An aspartate flanked by leucines on a helix marked the binding site on the target, the cell envelope integrity protein TolA from Vibrio. The binder was a nanobody, numbered here sequentially rather than by an antibody scheme. All structures and binding outcomes below were computed, and none was measured at the bench.

Target sequence: MLRWMLAISILCTWVVHANEPMAEQQKEQKQAIERTLSPMELTFEAQRWGAIYTQLISQNLPDQSEYKGEVCRVNIRLHPSGSVRRVANLPPPPNKKSTNQELLCNDVFLTVYRLKRFPMPKQANLKEKLQNINLTVTP

Starting nanobody: QWQLVESGGGLVQAGGSLRLSCTASGFTLSDYVTGWYRQTAGNEREWVAFIYEGGITNYADSVKGRFTISRDNAKNTVYLQMNSLKPEDTAVYYCAARKFGRTSQSWGQGTPVTVSS

Co-folded model of the target and the binder:
Amino acid sequence: MLRWMLAISILCTWVVHANEPMAEQQKEQKQAIERTLSPMELTFEAQRWGAIYTQLISQNLPDQSEYKGEVCRVNIRLHPSGSVRRVANLPPPPNKKSTNQELLCNDVFLTVYRLKRFPMPKQANLKEKLQNINLTVTP
Amino acid sequence: QWQLVESGGGLVQAGGSLRLSCTASGFTLSDYVTGWYRQTAGNEREWVAFIYEGGITNYADSVKGRFTISRDNAKNTVYLQMNSLKPEDTAVYYCAARKFGRTSQSWGQGTPVTVSS
Repeated sequence: MLRWMLAISILCTWVVHANEPMAEQQKEQKQAIERTLSPMELTFEAQRWGAIYTQLISQNLPDQSEYKGEVCRVNIRLHPSGSVRRVANLPPPPNKKSTNQELLCNDVFLTVYRLKRFPMPKQANLKEKLQNINLTVTP
Repeated sequence: QWQLVESGGGLVQAGGSLRLSCTASGFTLSDYVTGWYRQTAGNEREWVAFIYEGGITNYADSVKGRFTISRDNAKNTVYLQMNSLKPEDTAVYYCAARKFGRTSQSWGQGTPVTVSS
């Protein structure tokens, strides 16, 4: 009987103490979930953000009709802030090399540096993934 | 009349250096994407390097670390410093200028470079 009363006292103290740290835990868990994506969410979001970056580049090319049918592959390295660290043109897909494809890739290279900064998401693991991303620009 | 004139080509031994110049008349080079191309017999022109406003430059992988493009705006002139030259760098070198976002380019007449082994 005495041991049951001590166990009840420990549970009551634990419940009262748990309510305060539990509210703080729930806030921290919500913030962590907002900052970290699951593997499936990371895959979808990385593809979605890749499309956002490609669209931003394409919208900042002066006249996309000059490059109809051309493809430029580019690697972009970003700082955590989204500022441009490095740009490298990648080889074109097989049988897609042409003079206009080279000119497109030079303009893509210039556009990335002229933009200077790309938007970044809140989620830490997605932000890390976007710091080294390959894009395919098809204006 | 708009013109690009290359100079500085010639014969040089492998491992040597050469500096090409491209001077524009009739337009301001710094307003254009200005660059160098090269061509060997029976092949298409190959892009080598470009320079644009703000000093933004890029190079073909085959010349990175060996070639340097630069511009003197007061002389309206773009340079290609070619170091550690190899026989495969033998080509006619062309200067070209275009507007950002356009495919139409103005070309010089070319300056031949021969690198002997």

## Mutant 1

In Phe50→Trp + Gly101→Arg + Thr103→Asn, the original phenylalanine had rested on target Asn106, Phe109 and Leu110, while the glycine backbone and the threonine had hydrogen-bonded to target Asp107 and Glu66, respectively. The mutant was predicted to bind far worse than the start. No reliable pose emerged, so crowding by the larger side chains was only a guess.

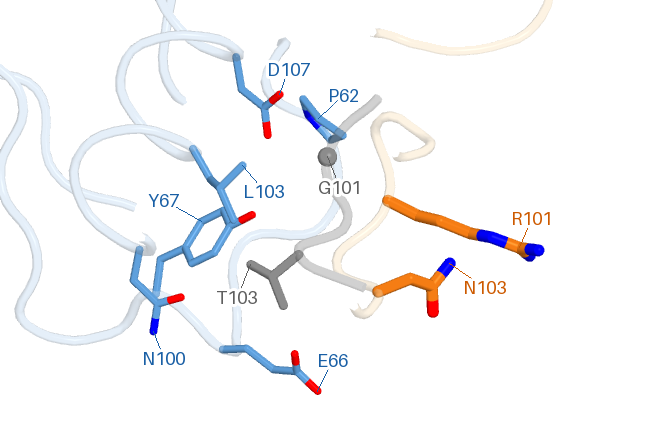
Thr103→Asn and Gly101→Arg are shown with old side chains gray, new ones orange, and target residues, including Glu66 and Asp107, blue. Only one of the repeated predictions is pictured each time, with dashes for its possible hydrogen bonds; the text goes by what most predictions agree on, which may be fewer bonds.

## Mutant 2

Arg102→Tyr + Gln105→Ile replaced a CDR3 arginine salt-bridged to target Asp63 and Glu66, and a glutamine that grazed target Leu103. Predicted binding was essentially unchanged, and the start remained the running best. The tyrosine made little contact and binder Thr103 lost its hydrogen bonds to target Glu66, but the isoleucine settled against Leu103, perhaps compensating.

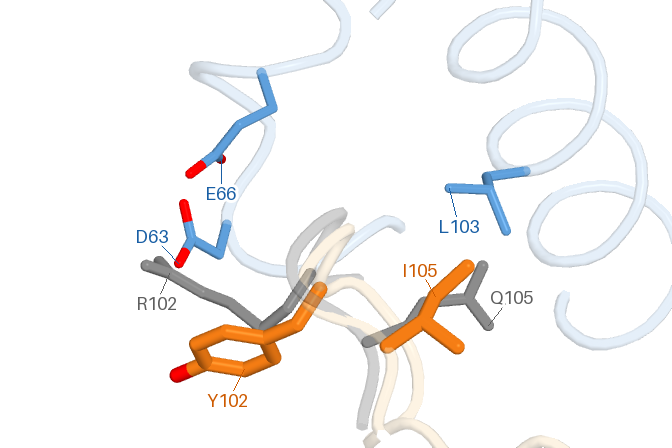
Arg102→Tyr and Gln105→Ile appear with target Asp63, Glu66 and Leu103.

## Mutant 3

Ile56→Leu + Thr57→Leu + Arg102→Gly changed a CDR2 isoleucine lying on target Phe109, Leu110 and Tyr113, a threonine brushing Phe109, and the salt-bridging arginine. Together they were predicted to destabilize the complex greatly. Both leucines kept the old contacts, while glycine lost the salt bridges. Since mutant 2 had tolerated that loss, a floppier loop or altered CDR2 side-chain shape may have contributed.

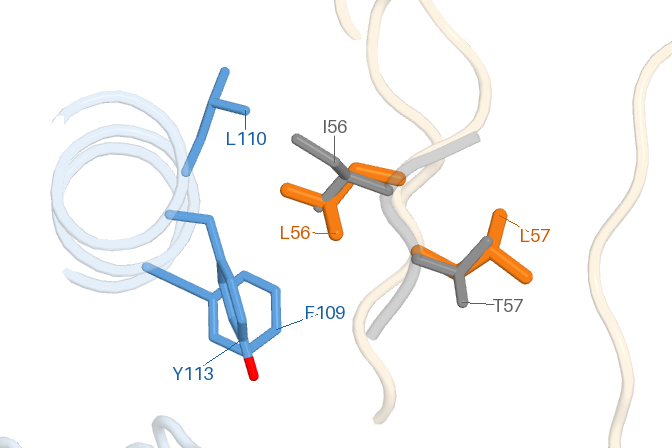
Ile56→Leu and Thr57→Leu are drawn beside target Phe109, Leu110 and Tyr113.

## Mutant 4

Thr28→Ala + Lys99→Arg altered CDR1 and CDR3 residues that had no lasting contact with TolA. This mutant was predicted to bind about as well as the start and was not kept. Neither new residue engaged the target, which probably explained the tolerance, although binder Asn58 lost its hydrogen bond to target Asn89.

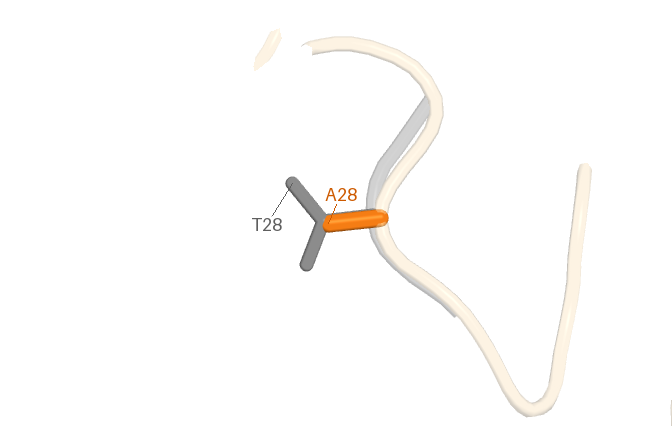
Thr28→Ala is shown with no target residue near enough to draw.

## Mutant 5

Tyr52→Phe + Gln105→Leu replaced a CDR2 tyrosine resting on target Leu110 and the glutamine at the edge of target Leu103. The pair was predicted to bind more tightly and became the running best. Phe52 lay against target Asn106 as well as Leu110, whereas Leu105 still only skimmed the target. The contacts suggested that the ring fitted better without its hydroxyl, though this mutant alone could not separate the substitutions.

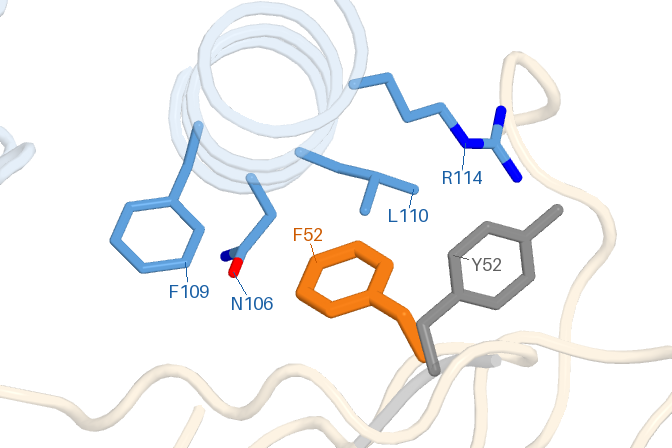
Tyr52→Phe appears with target Asn106, Phe109, Leu110 and Arg114.

## Mutant 6

Thr28→Ala + Phe52→Tyr changed the noncontacting threonine and returned the hydroxyl to the ring touching target Asn106 and Leu110. The mutant was predicted to bind more weakly than the running best. Tyr52 kept both contacts and even added hydrogen bonds to Asn106. As Ala28 had seemed harmless in mutant 4, the hydroxyl was the likely cause, perhaps costing more to strip of water than its bonds repaid.

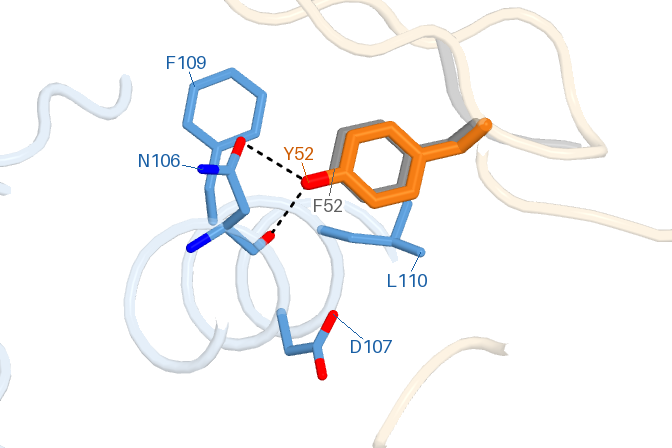
Phe52→Tyr is shown with target Asn106, Asp107, Phe109 and Leu110.

## Mutant 7

Phe52→Val + Arg102→Lys removed that same ring and exchanged the arginine, now paired with target Glu66. Predicted binding worsened. Valine reached target Leu110 but not Asn106, and lysine paired with target Asp63 instead. Binder Asn58 also lost its hydrogen bonds, so a less well-seated CDR2 was one plausible reason.

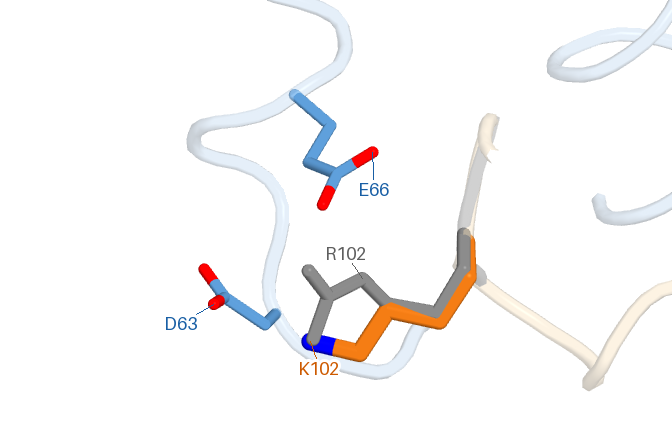
Arg102→Lys is drawn with target Asp63 and Glu66.

## Mutant 8

Phe50→Glu + Asn58→Tyr replaced a ring lying on target Leu103 and Asn106, and an asparagine that hydrogen-bonded to target Asn89 and Asn106 and touched Phe109. The pair was predicted to destabilize the complex severely. The nanobody could not be placed with confidence, though a charge would be expected to suit a leucine surface poorly.

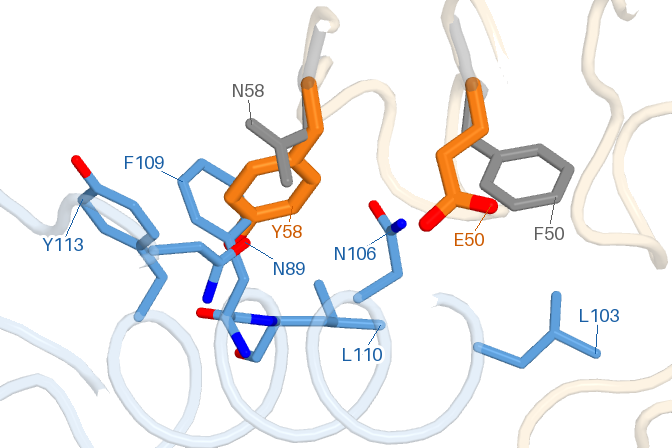
Phe50→Glu and Asn58→Tyr are laid onto the earlier design's pose, with target Asn89, Leu103, Asn106 and Phe109.

## Mutant 9

Phe50→Gln + Gly101→Leu changed the ring on target Leu103 and Asn106, along with the glycine whose backbone bonded to target Asp107. This mutant was predicted to bind far more weakly. Glutamine kept only Asn106, leucine retained the backbone bond and reached target Pro62, and the pose shifted. Lost aromatic packing or added loop bulk could have displaced the nanobody.

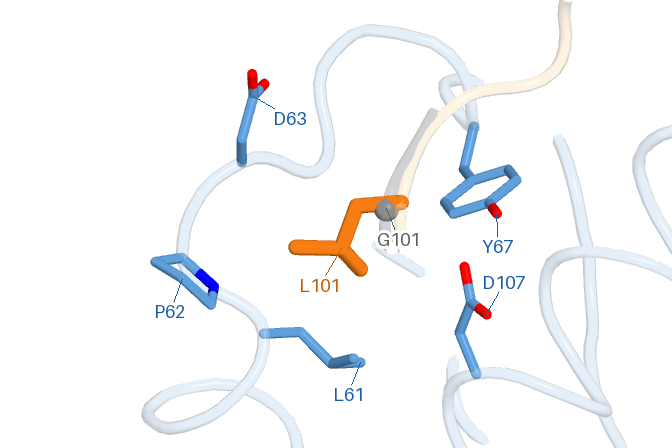
Gly101→Leu appears among target Leu61, Pro62, Asp63, Tyr67 and Asp107.

## Mutant 10

In Asn58→Phe + Arg98→Lys + Phe100→Leu, the asparagine had bonded to target Asn89 and Asn106, the arginine had lain on target Leu103 while pairing with Asp107, and the phenylalanine had covered target Pro62, Asp107 and Leu110. Far worse binding was predicted. In a shifted pose, Phe58 met target Tyr113, Lys98 kept the salt bridge but traded Leu103 for a bond to target Tyr67, and Leu100 kept the old partners. Binder Phe50 and Phe52 both left Asn106, suggesting that CDR2 had been unseated.

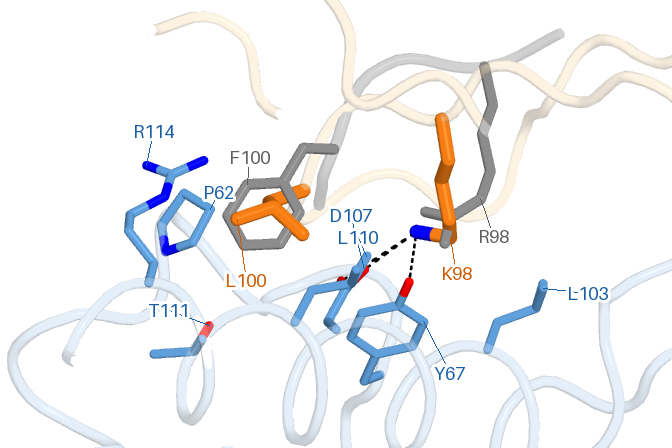
Phe100→Leu and Arg98→Lys are shown with target Pro62, Tyr67, Leu103, Asp107 and Leu110.

## Mutant 11

Arg102→Gln + Thr103→Gly replaced two partners of target Glu66, of which the threonine also touched target Tyr67, Asn100 and Leu103. The mutant was predicted to bind worse. Glutamine only brushed target Gln64, and glycine bonded to that residue through its backbone. Vacating the threonine's niche probably contributed.

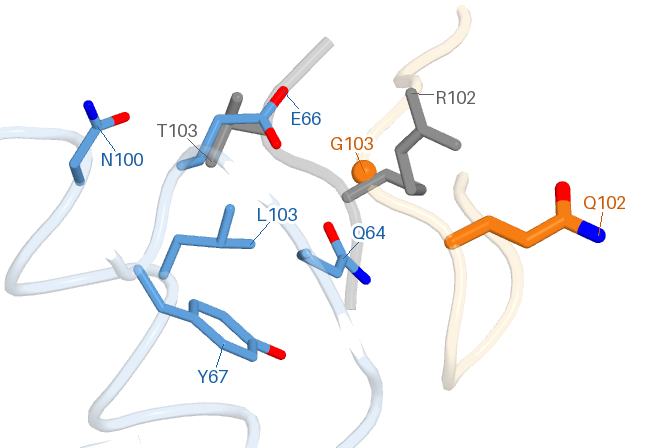
Thr103→Gly and Arg102→Gln appear with target Gln64, Glu66, Tyr67, Asn100 and Leu103.

## Mutant 12

Thr57→Leu + Thr103→Asn exchanged the threonine grazing target Phe109 and the one nestled among target Glu66, Tyr67, Asn100 and Leu103. The substitutions were predicted to destabilize the complex. Leu57 remained peripheral, while Asn103 touched Glu66 and bonded to Asn100 but lost Tyr67 and Leu103. An amide may have matched this partly hydrophobic niche poorly.

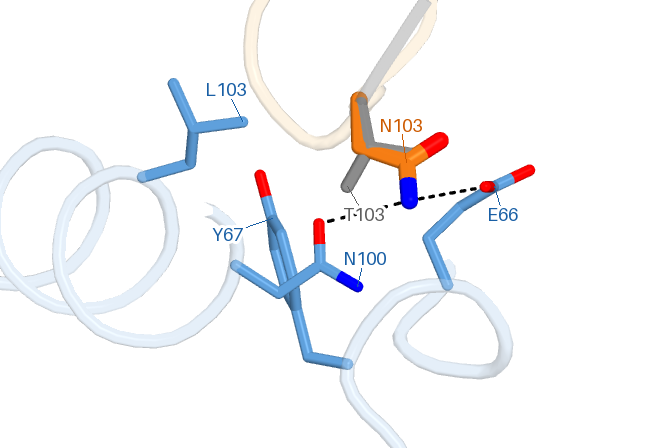
Thr103→Asn is drawn with target Glu66, Tyr67, Asn100 and Leu103.

## Mutant 13

Phe50→Gly + Thr57→Val removed the ring on target Leu103 and Asn106 and changed the threonine near target Phe109. Binding was predicted to be weaker. Gly50 made no lasting contact, Val57 stayed marginal, and binder Asn58 lost its bond to Asn106. The missing ring was the likelier cause, consistent with the other mutants at position 50.

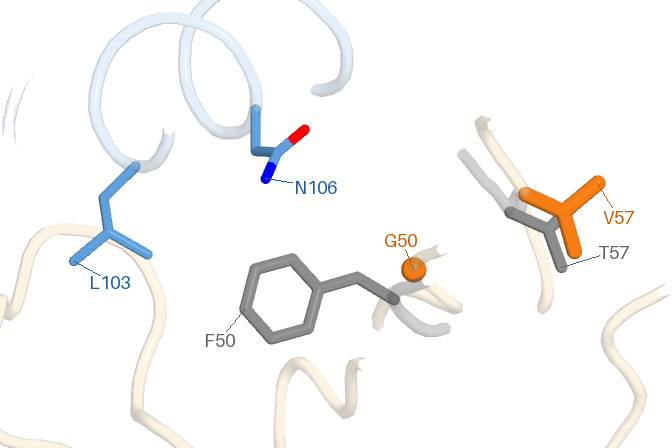
Phe50→Gly and Thr57→Val are shown with target Leu103 and Asn106.

## Mutant 14

Val33→Ile + Gly55→Asp changed CDR1 and CDR2 residues with no persistent target contact. The pair was predicted to stabilize the complex and was carried forward. Ile33 just reached target Asp107 and Leu110, while Asp55 stayed clear. Binder Glu53, Phe100 and Leu105 gained packing against target Leu110, Arg114 and Leu103, respectively, although binder Ile56 left Leu110. The benefit may therefore have been indirect.

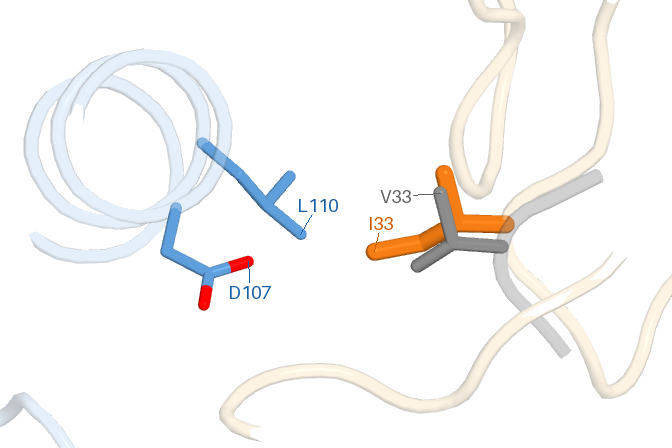
Val33→Ile appears beside target Asp107 and Leu110.

## Mutant 15

In Thr28→Ile + Thr103→Val + Ser104→Asp, only Thr103 had engaged TolA, filling its niche and hydrogen-bonding to target Glu66. The mutant was predicted to bind better and became the running best. Val103 gave up those bonds and nestled against target Gln64, Glu66, Tyr67 and Leu103, while Ile28 and Asp104 made no stable contact. Valine offers threonine's shape without the hydroxyl, which plausibly suited the niche, but its effect was not isolated.

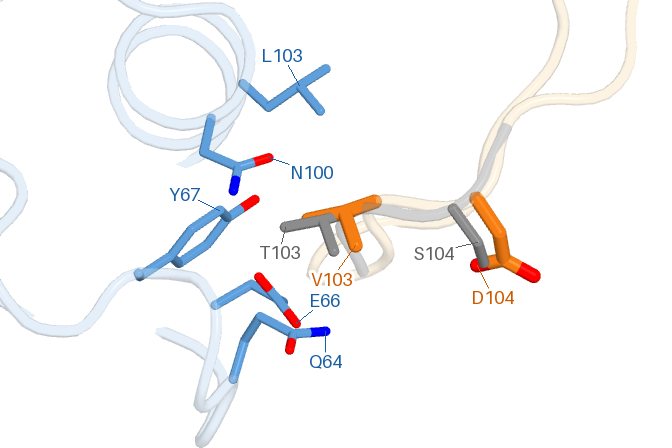
Thr103→Val and Ser104→Asp are drawn with target Gln64, Glu66, Tyr67, Asn100 and Leu103.

## Mutant 16

Ile28→Thr + Leu29→Phe + Phe52→Leu changed two noncontacting CDR1 residues and the ring now spanning target Asn106, Phe109 and Leu110. This mutant was predicted to bind much more weakly. Leu52 held only Leu110, and binder Arg98 lost a hydrogen bond to target Tyr67. Leucine probably could not replace the ring's broad face, although Phe29 might also have disturbed CDR1.

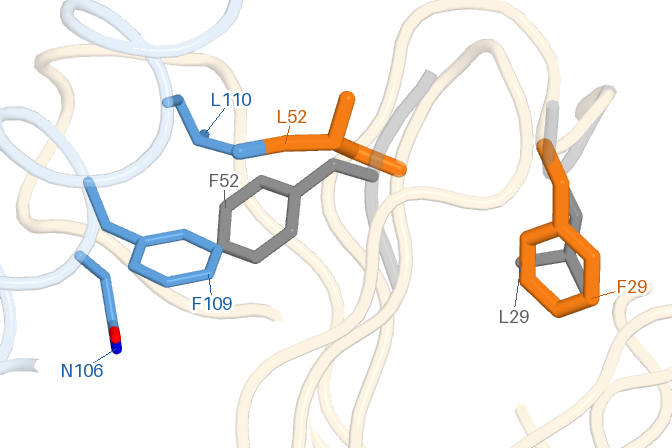
Phe52→Leu and Leu29→Phe are shown with target Asn106, Phe109 and Leu110.

## Mutant 17

Phe52→Ile + Asn58→Thr + Val103→Arg replaced that ring, the asparagine bonded to target Asn89 and Asn106, and the valine beside target Tyr67 and Leu103. A large destabilization of the complex was predicted. Arg103 gained a salt bridge to target Glu66 and a hydrogen bond to target Asn100, but binder positions 47, 52 and 58 all lost Asn106. The new polar contacts apparently could not offset those losses or the arginine's bulk.

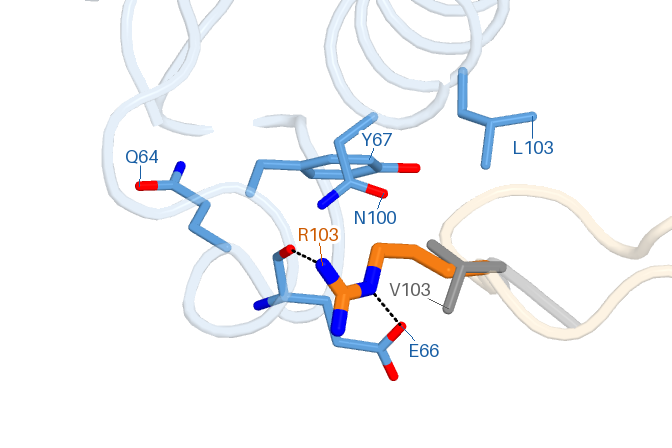
Val103→Arg appears with target Gln64, Glu66, Tyr67, Asn100 and Leu103.

## The final design

Mutant 15 was the best overall, predicted to bind far more tightly than the start through a confidently modelled interface. It carried Thr28→Ile + Val33→Ile + Tyr52→Phe + Gly55→Asp + Thr103→Val + Ser104→Asp + Gln105→Leu.

Final nanobody: QWQLVESGGGLVQAGGSLRLSCTASGFILSDYITGWYRQTAGNEREWVAFIFEGDITNYADSVKGRFTISRDNAKNTVYLQMNSLKPEDTAVYYCAARKFGRVDLSWGQGTPVTVSS

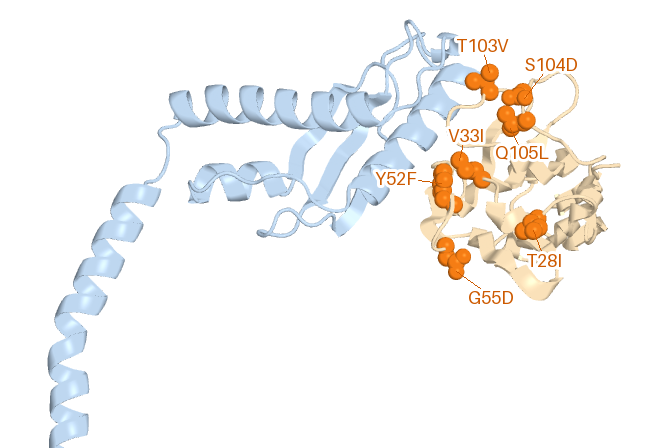
The whole final complex is shown with the target pale blue, the binder pale orange, and side chains that differ from the start as orange spheres.

The predictions favored a binder that covered the target helix from Leu103 to Tyr113 with hydrophobic side chains: aromatic Trp47, Phe50, Phe52 and Phe100, supported by Ile56 and Leu105. Polar contacts framed this patch. Binder Arg98 and the Gly101 backbone held target Asp107, binder Glu53 paired with target Arg114, and binder Asn58 bridged target Asn89 and Asn106. At binder position 103, the favored designs had a small, branched side chain, valine or threonine.

Mostly on the evidence of combined substitutions, the predictions disfavored replacing Phe50, Asn58 or Gly101, putting tyrosine or an aliphatic residue at position 52, and putting glycine or a larger polar residue at position 103. Extra hydrogen bonds or salt bridges were a less reliable guide to predicted binding than well-fitted packing.